Engineer: The target is chloramphenicol phosphotransferase from Alphaproteobacteria: MGLIFLNGTTSAGKTSIARALQAQLVRPYCMTGIDDAFAMLPDRLHNNSEGFFFDRDERNLVRLNFGPVGLTCLKAHHRSVAAIARCGVDLICDEVIFTEELRRDWMEVLSGIETIFVGVHCSPEELDRREITRGDRVIGQARGQIDVVHAHMRYDIEVDSTDQSPAMLAREISVRLPASFSQATG

The starting minibinder is: MMTKKQFKKLYKAVRKEARKKGISKKDIFWLLMIISAASLGFEVNEEAVKKQLKKFGLYHLYEKFKK

Computed backbone of the complex, before any changes:
Amino acid sequence: MGLIFLNGTTSAGKTSIARALQAQLVRPYCMTGIDDAFAMLPDRLHNNSEGFFFDRDERNLVRLNFGPVGLTCLKAHHRSVAAIARCGVDLICDEVIFTEELRRDWMEVLSGIETIFVGVHCSPEELDRREITRGDRVIGQARGQIDVVHAHMRYDIEVDSTDQSPAMLAREISVRLPASFSQATG
Amino acid sequence: MMTKKQFKKLYKAVRKEARKKGISKKDIFWLLMIISAASLGFEVNEEAVKKQLKKFGLYHLYEKFKK
Repeated sequence: MGLIFLNGTTSAGKTSIARALQAQLVRPYCMTGIDDAFAMLPDRLHNNSEGFFFDRDERNLVRLNFGPVGLTCLKAHHRSVAAIARCGVDLICDEVIFTEELRRDWMEVLSGIETIFVGVHCSPEELDRREITRGDRVIGQARGQIDVVHAHMRYDIEVDSTDQSPAMLAREISVRLPASFSQATG
Repeated sequence: MMTKKQFKKLYKAVRKEARKKGISKKDIFWLLMIISAASLGFEVNEEAVKKQLKKFGLYHLYEKFKK
């Protein structure tokens, strides 16, 4: 069983890379990600102090923040990922680590699970351009994340999505995976 | 550019219509969050919001509240 953990800012291309990787690997990998956690929250907690809400950090940059219910849902997602992996399901995780508290929770929860951490980087200028195109992000959301989501991470693989297609990045990741992650079962 | 009040009306209508059409919550969550954020004064790309609404077949709601 193997877990491929993609971490990076919103708009870094992680979902497209995850789909390309899932399609390219011979071994069947299922996919989950932080959007599954967001979708669990009742609508009334959208932009609500108990749920998930936008505010501004000390630098006045846009930040997605979490109240008690929101944070509990995120940590429940972490435990769901671990539970799926412990059932013997190979996983690709499409994640954004918003805080040091959430990073520490991931490391605790994934203890004993064989994981390849992949850092997905993208230049600030390209992130700005992608946010404008996407239409489902607050302007400046990715900019506020650049210095936070990668902090204190130790990656096994790092890729840059600025000028490369998701298919090319997925190939780069797949050739760098340990054989135990990419070989067909057998 | 829609006003905050117009975005608030749009949010309610999109949420209601998405449920009636059976659009999964996972698929539309970020669009709903962004329309809600706009109703609170956060900056969004309105043209990109319109594109997302077209993707879900909900653009008529934008036209309704833009007037």

Analyst: Every structure and binding outcome here comes from computation rather than measurement.

Engineer: Is K26L+A37V harmful or helpful? Binder Lys26 salt-bridges target Asp36 and touches Ala39, while binder Ala37 rests on target Phe54.

Analyst: Harmful, by prediction. Val37 adds target Val62 and Val138, but Leu26 loses the bridge and the binder shifts. The extra nonpolar contact may not repay the lost charge pair. Only improvements carry forward, so the start remains the working design.

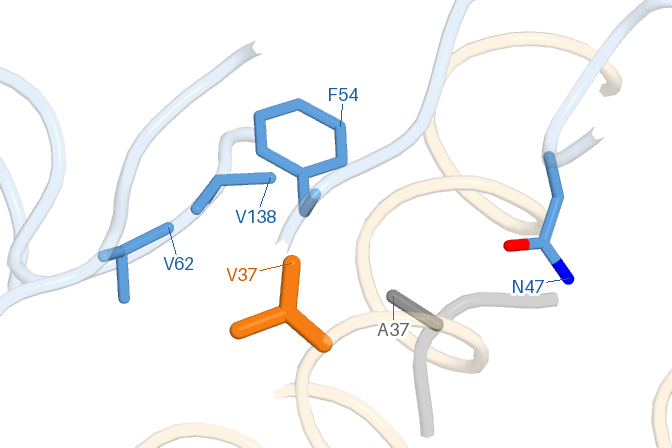
A37V is shown with the old side chain gray, the new one orange, and target Asn47, Phe54, Val62 and Val138 blue. Dashes in these pictures mark polar contacts in a single prediction; the description keeps to bonds found in a majority of the models.

Engineer: Binder Arg15 touches target Asp43, and Ser36 hydrogen-bonds to target Asn47. Claim: R15E+S36L binds better. Agree or disagree?

Analyst: Disagree; it is predicted to bind worse, with no reliable placement. Charge repulsion and a lost hydrogen bond are plausible causes.

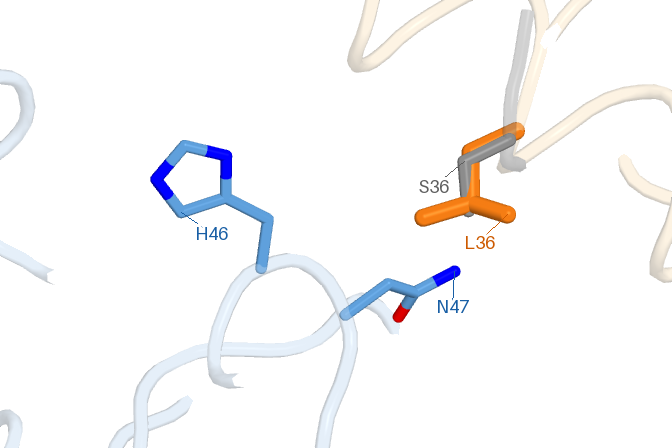
S36L is shown with target His46 and Asn47.

Engineer: Which way, if any, would R15F+A48P move binding? Arg15 meets target Asp43, and Ala48, in the binder's third helix, grazes target residues 132 to 135.

Analyst: Downward, in the model. Phe15 keeps that contact and Pro48 meets target Thr133 and Gly135, but binder Arg19 loses its bridge to target Asp43. Proline may also strain the helix.

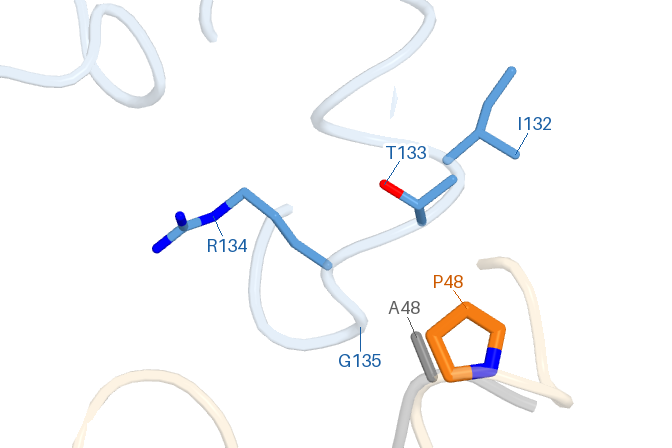
A48P is shown with target Ile132 through Gly135.

Engineer: Suppose K26D+A37K replaces the residues contacting target Asp36 and Phe54, respectively. What happens?

Analyst: Predicted binding weakens greatly, and no dependable pose emerges. Asp26 would probably repel target Asp36, and lysine may fit poorly against the aromatic ring.

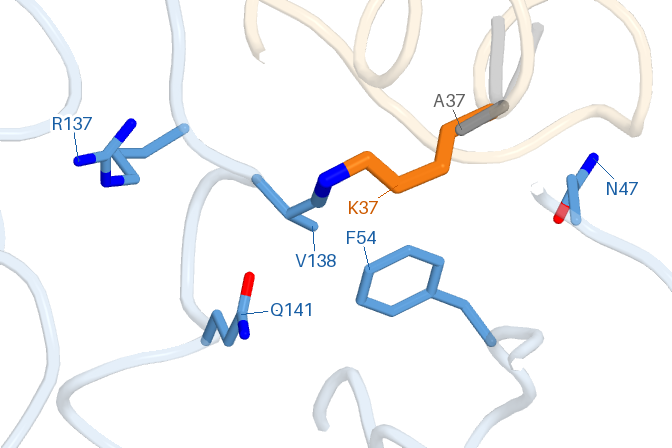
A37K is shown with target Asn47, Phe54, Arg137 and Val138.

Engineer: Does F42H+V49P help or harm? Binder loop residue Phe42 lies against target Phe54, Asp55 and Val138, and Val49 brushes target Gly135.

Analyst: It harms the modelled complex. His42 retains only target Phe54, while Pro49 still brushes Gly135. Reduced nonpolar coverage or a disturbed helix could be responsible.

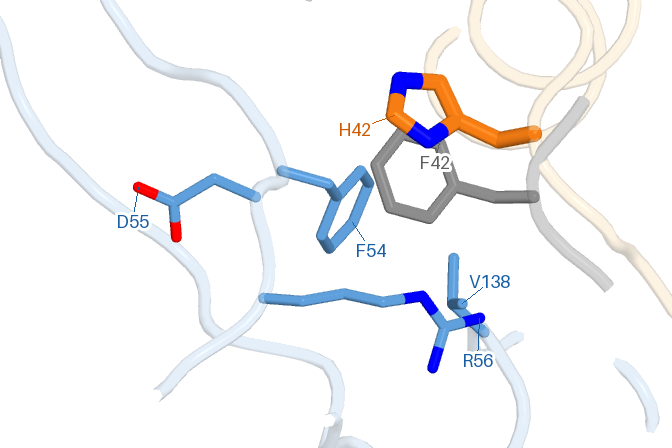
F42H is shown with target Phe54, Asp55, Arg56 and Val138.

Engineer: Arg15 touches target Asp43, and Phe29 sits against target Phe38 and His46. Would you agree that R15E+F29Y binds better?

Analyst: No, it is expected to bind worse. Tyr29 keeps both partners, but Glu15 puts a negative charge beside target Asp43, a likely penalty.

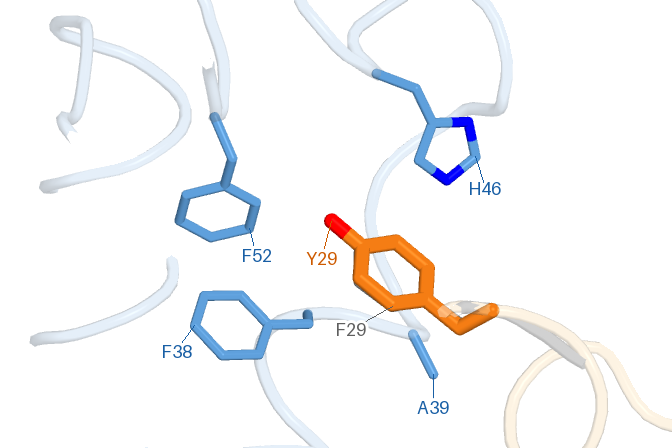
F29Y is shown with target Phe38, Ala39, His46 and Phe52.

Engineer: Where would R15F+K25E take binding? Both old residues contact target Asp43, Lys25 through a salt bridge. Lys25 also hydrogen-bonds to target Leu41's backbone.

Analyst: Downward, as computed. Glu25 finds no stable partner, and the binder shifts, losing bonds to target Asp35 and Asp36. This acidic patch probably disfavors the charge reversal.

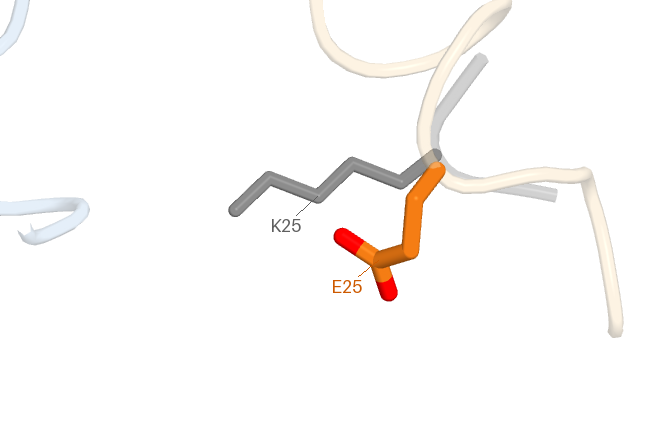
K25E is shown with the old binder laid onto the new pose and no target residue close enough to draw.

Engineer: Suppose K26R+N45F goes in. Lys26 pairs with target Asp36, and Asn45 hydrogen-bonds to target Ile132's backbone.

Analyst: Expected binding falls sharply, with no trustworthy pose to explain why. Arginine preserves the charge, whereas phenylalanine cannot make asparagine's side-chain bond, which may matter.

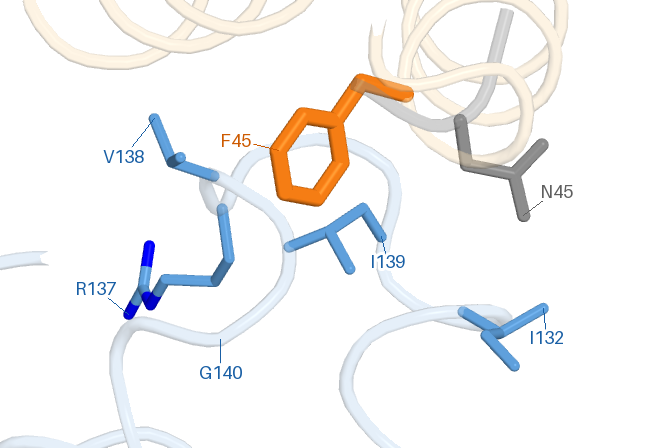
N45F is laid onto the earlier pose beside target Ile132, Arg137, Val138 and Ile139.

Engineer: Is M33I+N45D helpful or harmful? Met33 nestles among target His46, Asn47, Phe52 and Phe54, while Asn45 bonds to target Ile132.

Analyst: Harmful, the prediction says. Ile33 keeps its backbone bond to target Asn47 but loses the packing there. Asp45 loses its bond, probably because aspartate has no hydrogen to donate.

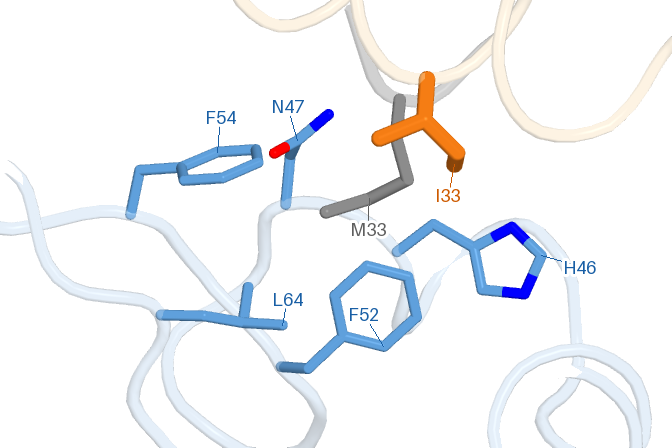
M33I is shown with target His46, Asn47, Phe52 and Phe54.

Engineer: Ile34 touches target Phe54 and loop residues Asp136 to Val138. Gln52 bonds to target Arg134's backbone. Claim: I34T+Q52D binds better.

Analyst: Agree, it is predicted to bind far better. Thr34 hydrogen-bonds to the target backbone at Asp136 and Arg137. Asp52 does so at Gly135 and Asp136, despite the latter's like charge. The loop's backbone apparently rewards a polar partner where isoleucine offers only packing. This becomes the working design.

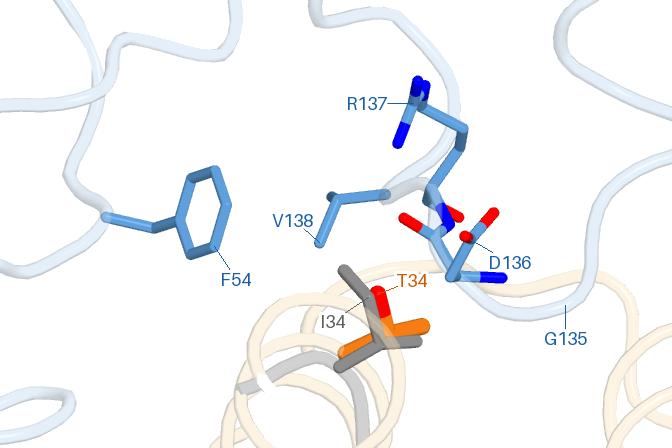
I34T is shown with target Phe54 and Gly135 through Val138.

Engineer: In what direction would S36G+D52Q move binding? Ser36 bonds to target Asn47, and Asp52 to that loop backbone.

Analyst: Predicted binding stays about level, so the working design stands. Gly36 only skims target Asn47, and Gln52 regains its bond to target Arg134. This suggests Thr34 supplies most of the preceding gain, though S36G clouds the comparison.

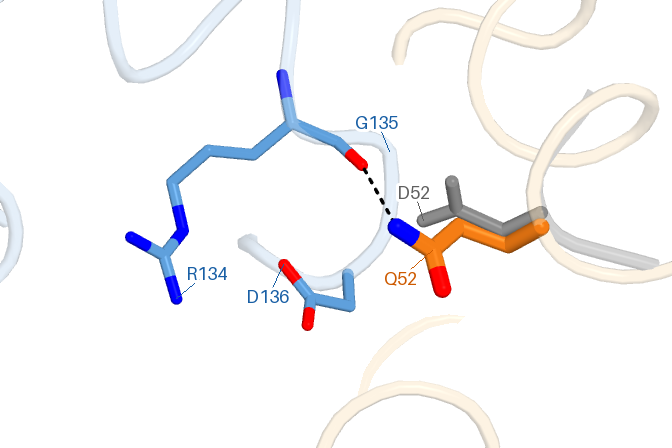
D52Q is shown with target Arg134, Gly135 and Asp136.

Engineer: What if M33L+E43R is introduced? Met33 sits by target Phe52 and Phe54, and Glu43 pairs backbone to backbone with target Ile139.

Analyst: Modelled binding becomes much weaker. The binder moves, and neither new residue holds a lasting contact. Leucine's branching may fit badly, but arginine could also unsettle the binder's loop.

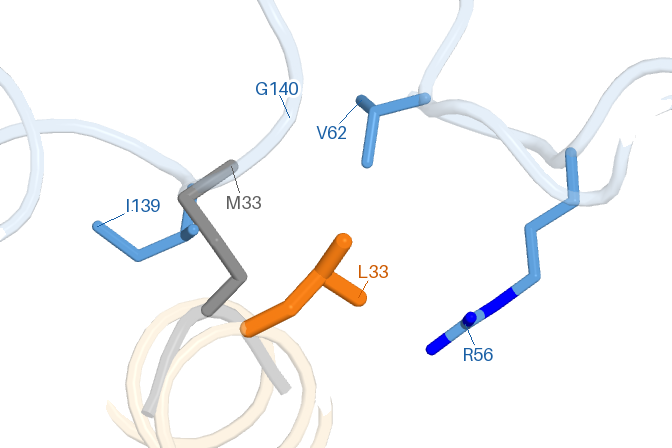
M33L is shown with the old binder laid onto the new pose, near target Arg56, Val62, Ile139 and Gly140.

Engineer: Does Y11R+F42L harm or help? Tyr11 now grazes target Asp43 and His46, and Phe42 covers target Phe54, Asp55 and Val138.

Analyst: It harms predicted binding severely. Arg11 hydrogen-bonds to target His46, but Leu42 merely brushes target Val62. Losing the ring's broad contact probably outweighs the new bond.

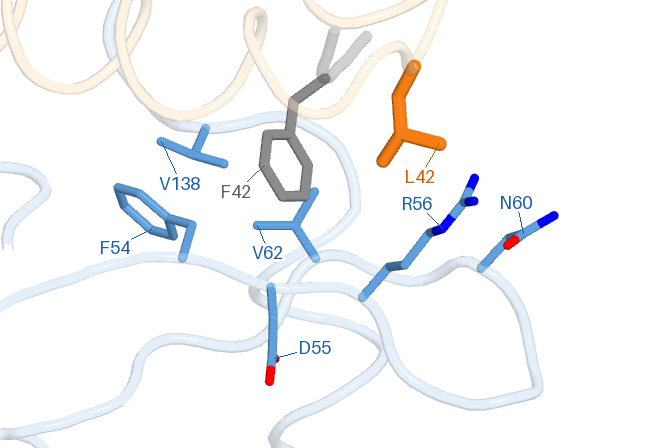
F42L is shown with target Phe54, Asp55, Val62 and Val138.

Engineer: Met33 contacts the target's aromatic cluster, and Asn45 bonds to target Ile132. Claim: M33E+N45V improves binding.

Analyst: Disagree; it is computed to be far worse, and its placement is uncertain. Glutamate would likely bury a charge among rings, and valine's side chain cannot hydrogen-bond.

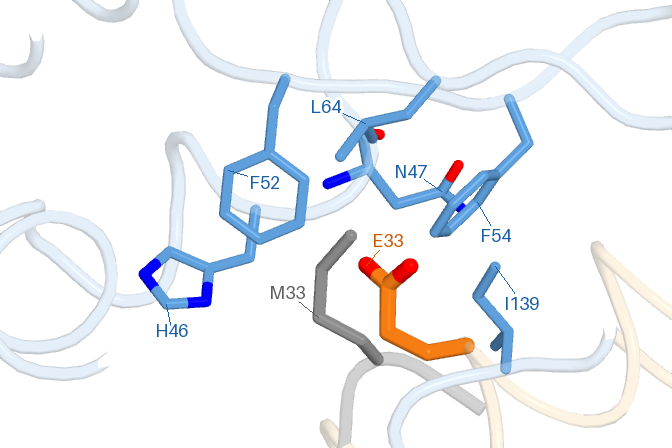
M33E is shown with target His46, Asn47, Phe52 and Phe54.

Engineer: Which way does K26R+A48D send binding? Lys26 bridges to target Asp36, and Ala48 now touches target Arg134.

Analyst: Downward, by prediction. Arg26 keeps the bridge and Asp48 meets target Thr133 and Arg134, but binder Thr34 and Asp52 lose some of their loop contacts, possibly explaining the drop.

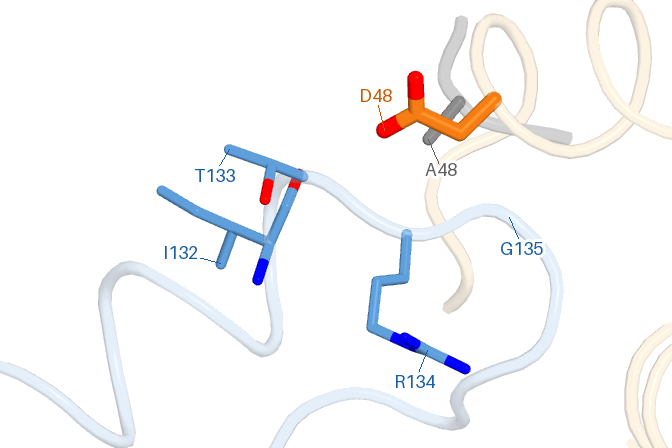
A48D is shown with target Ile132 through Gly135.

Engineer: Suppose M33A+F42W is introduced. Both old residues touch target Phe54, with Met33 also reaching target His46, Asn47 and Phe52.

Analyst: Binding is expected to weaken. Trp42 adds target Arg56, but Ala33 keeps only target Phe52 and the backbone bond to Asn47. The larger ring seemingly cannot offset the gap methionine leaves.

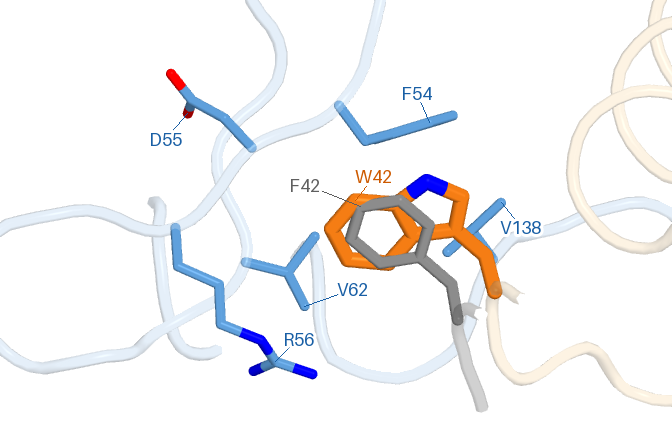
F42W is shown with target Phe54, Asp55, Arg56 and Val138.

Engineer: Is L31Y+T34S harmful or helpful? Leu31 scarcely reaches target Gly135 and Asp136, while Thr34 bonds to the target backbone at Asp136 and Arg137.

Analyst: Helpful, in the prediction, so both edits join the working design. Tyr31 lies against target Gly135 and Asp136, and Ser34 keeps both bonds, though binder Asp52 loses its bond to Asp136. Fuller coverage of the loop may be the benefit, but neither edit is tested alone.

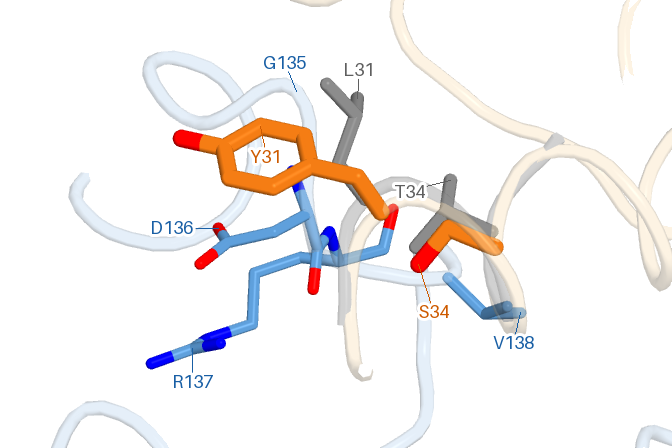
L31Y+T34S is shown with target Gly135 through Val138.

Engineer: Which design is best overall?

Analyst: That one, carrying L31Y+I34S+Q52D relative to the start. It is predicted to bind far better than the start, with a confidently modelled interface: MMTKKQFKKLYKAVRKEARKKGISKKDIFWYLMSISAASLGFEVNEEAVKKDLKKFGLYHLYEKFKK

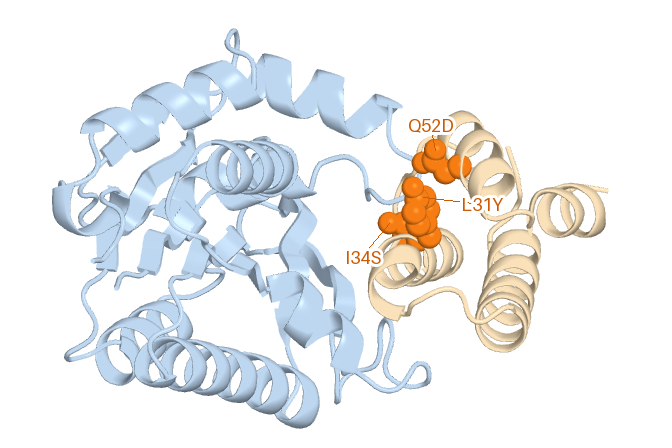
The final complex shows the target in pale blue, the binder in pale orange, and side chains differing from the start as orange spheres.

Engineer: What does this target want from a binder?

Analyst: The predictions favor a small hydroxyl side chain at binder position 34, bonding to the target backbone at Asp136 and Arg137, with tyrosine alongside at 31. Position 52 appears to accept aspartate or glutamine.

They also favor keeping binder Arg15, Arg19, Lys25 and Lys26 facing target Asp43 and Asp36. Binder Phe29, Trp30, flexible Met33 and a large aromatic at 42 cover the target's aromatic surface, while binder Glu43 and Asn45 hold the target backbone at Ile139 and Ile132.

Paired edits leave individual blame uncertain, but the predictions discourage acids at binder positions 15, 25 and 26, prolines in the third helix, bulk at 37, smaller residues at 42, and replacing Met33 or Asn45.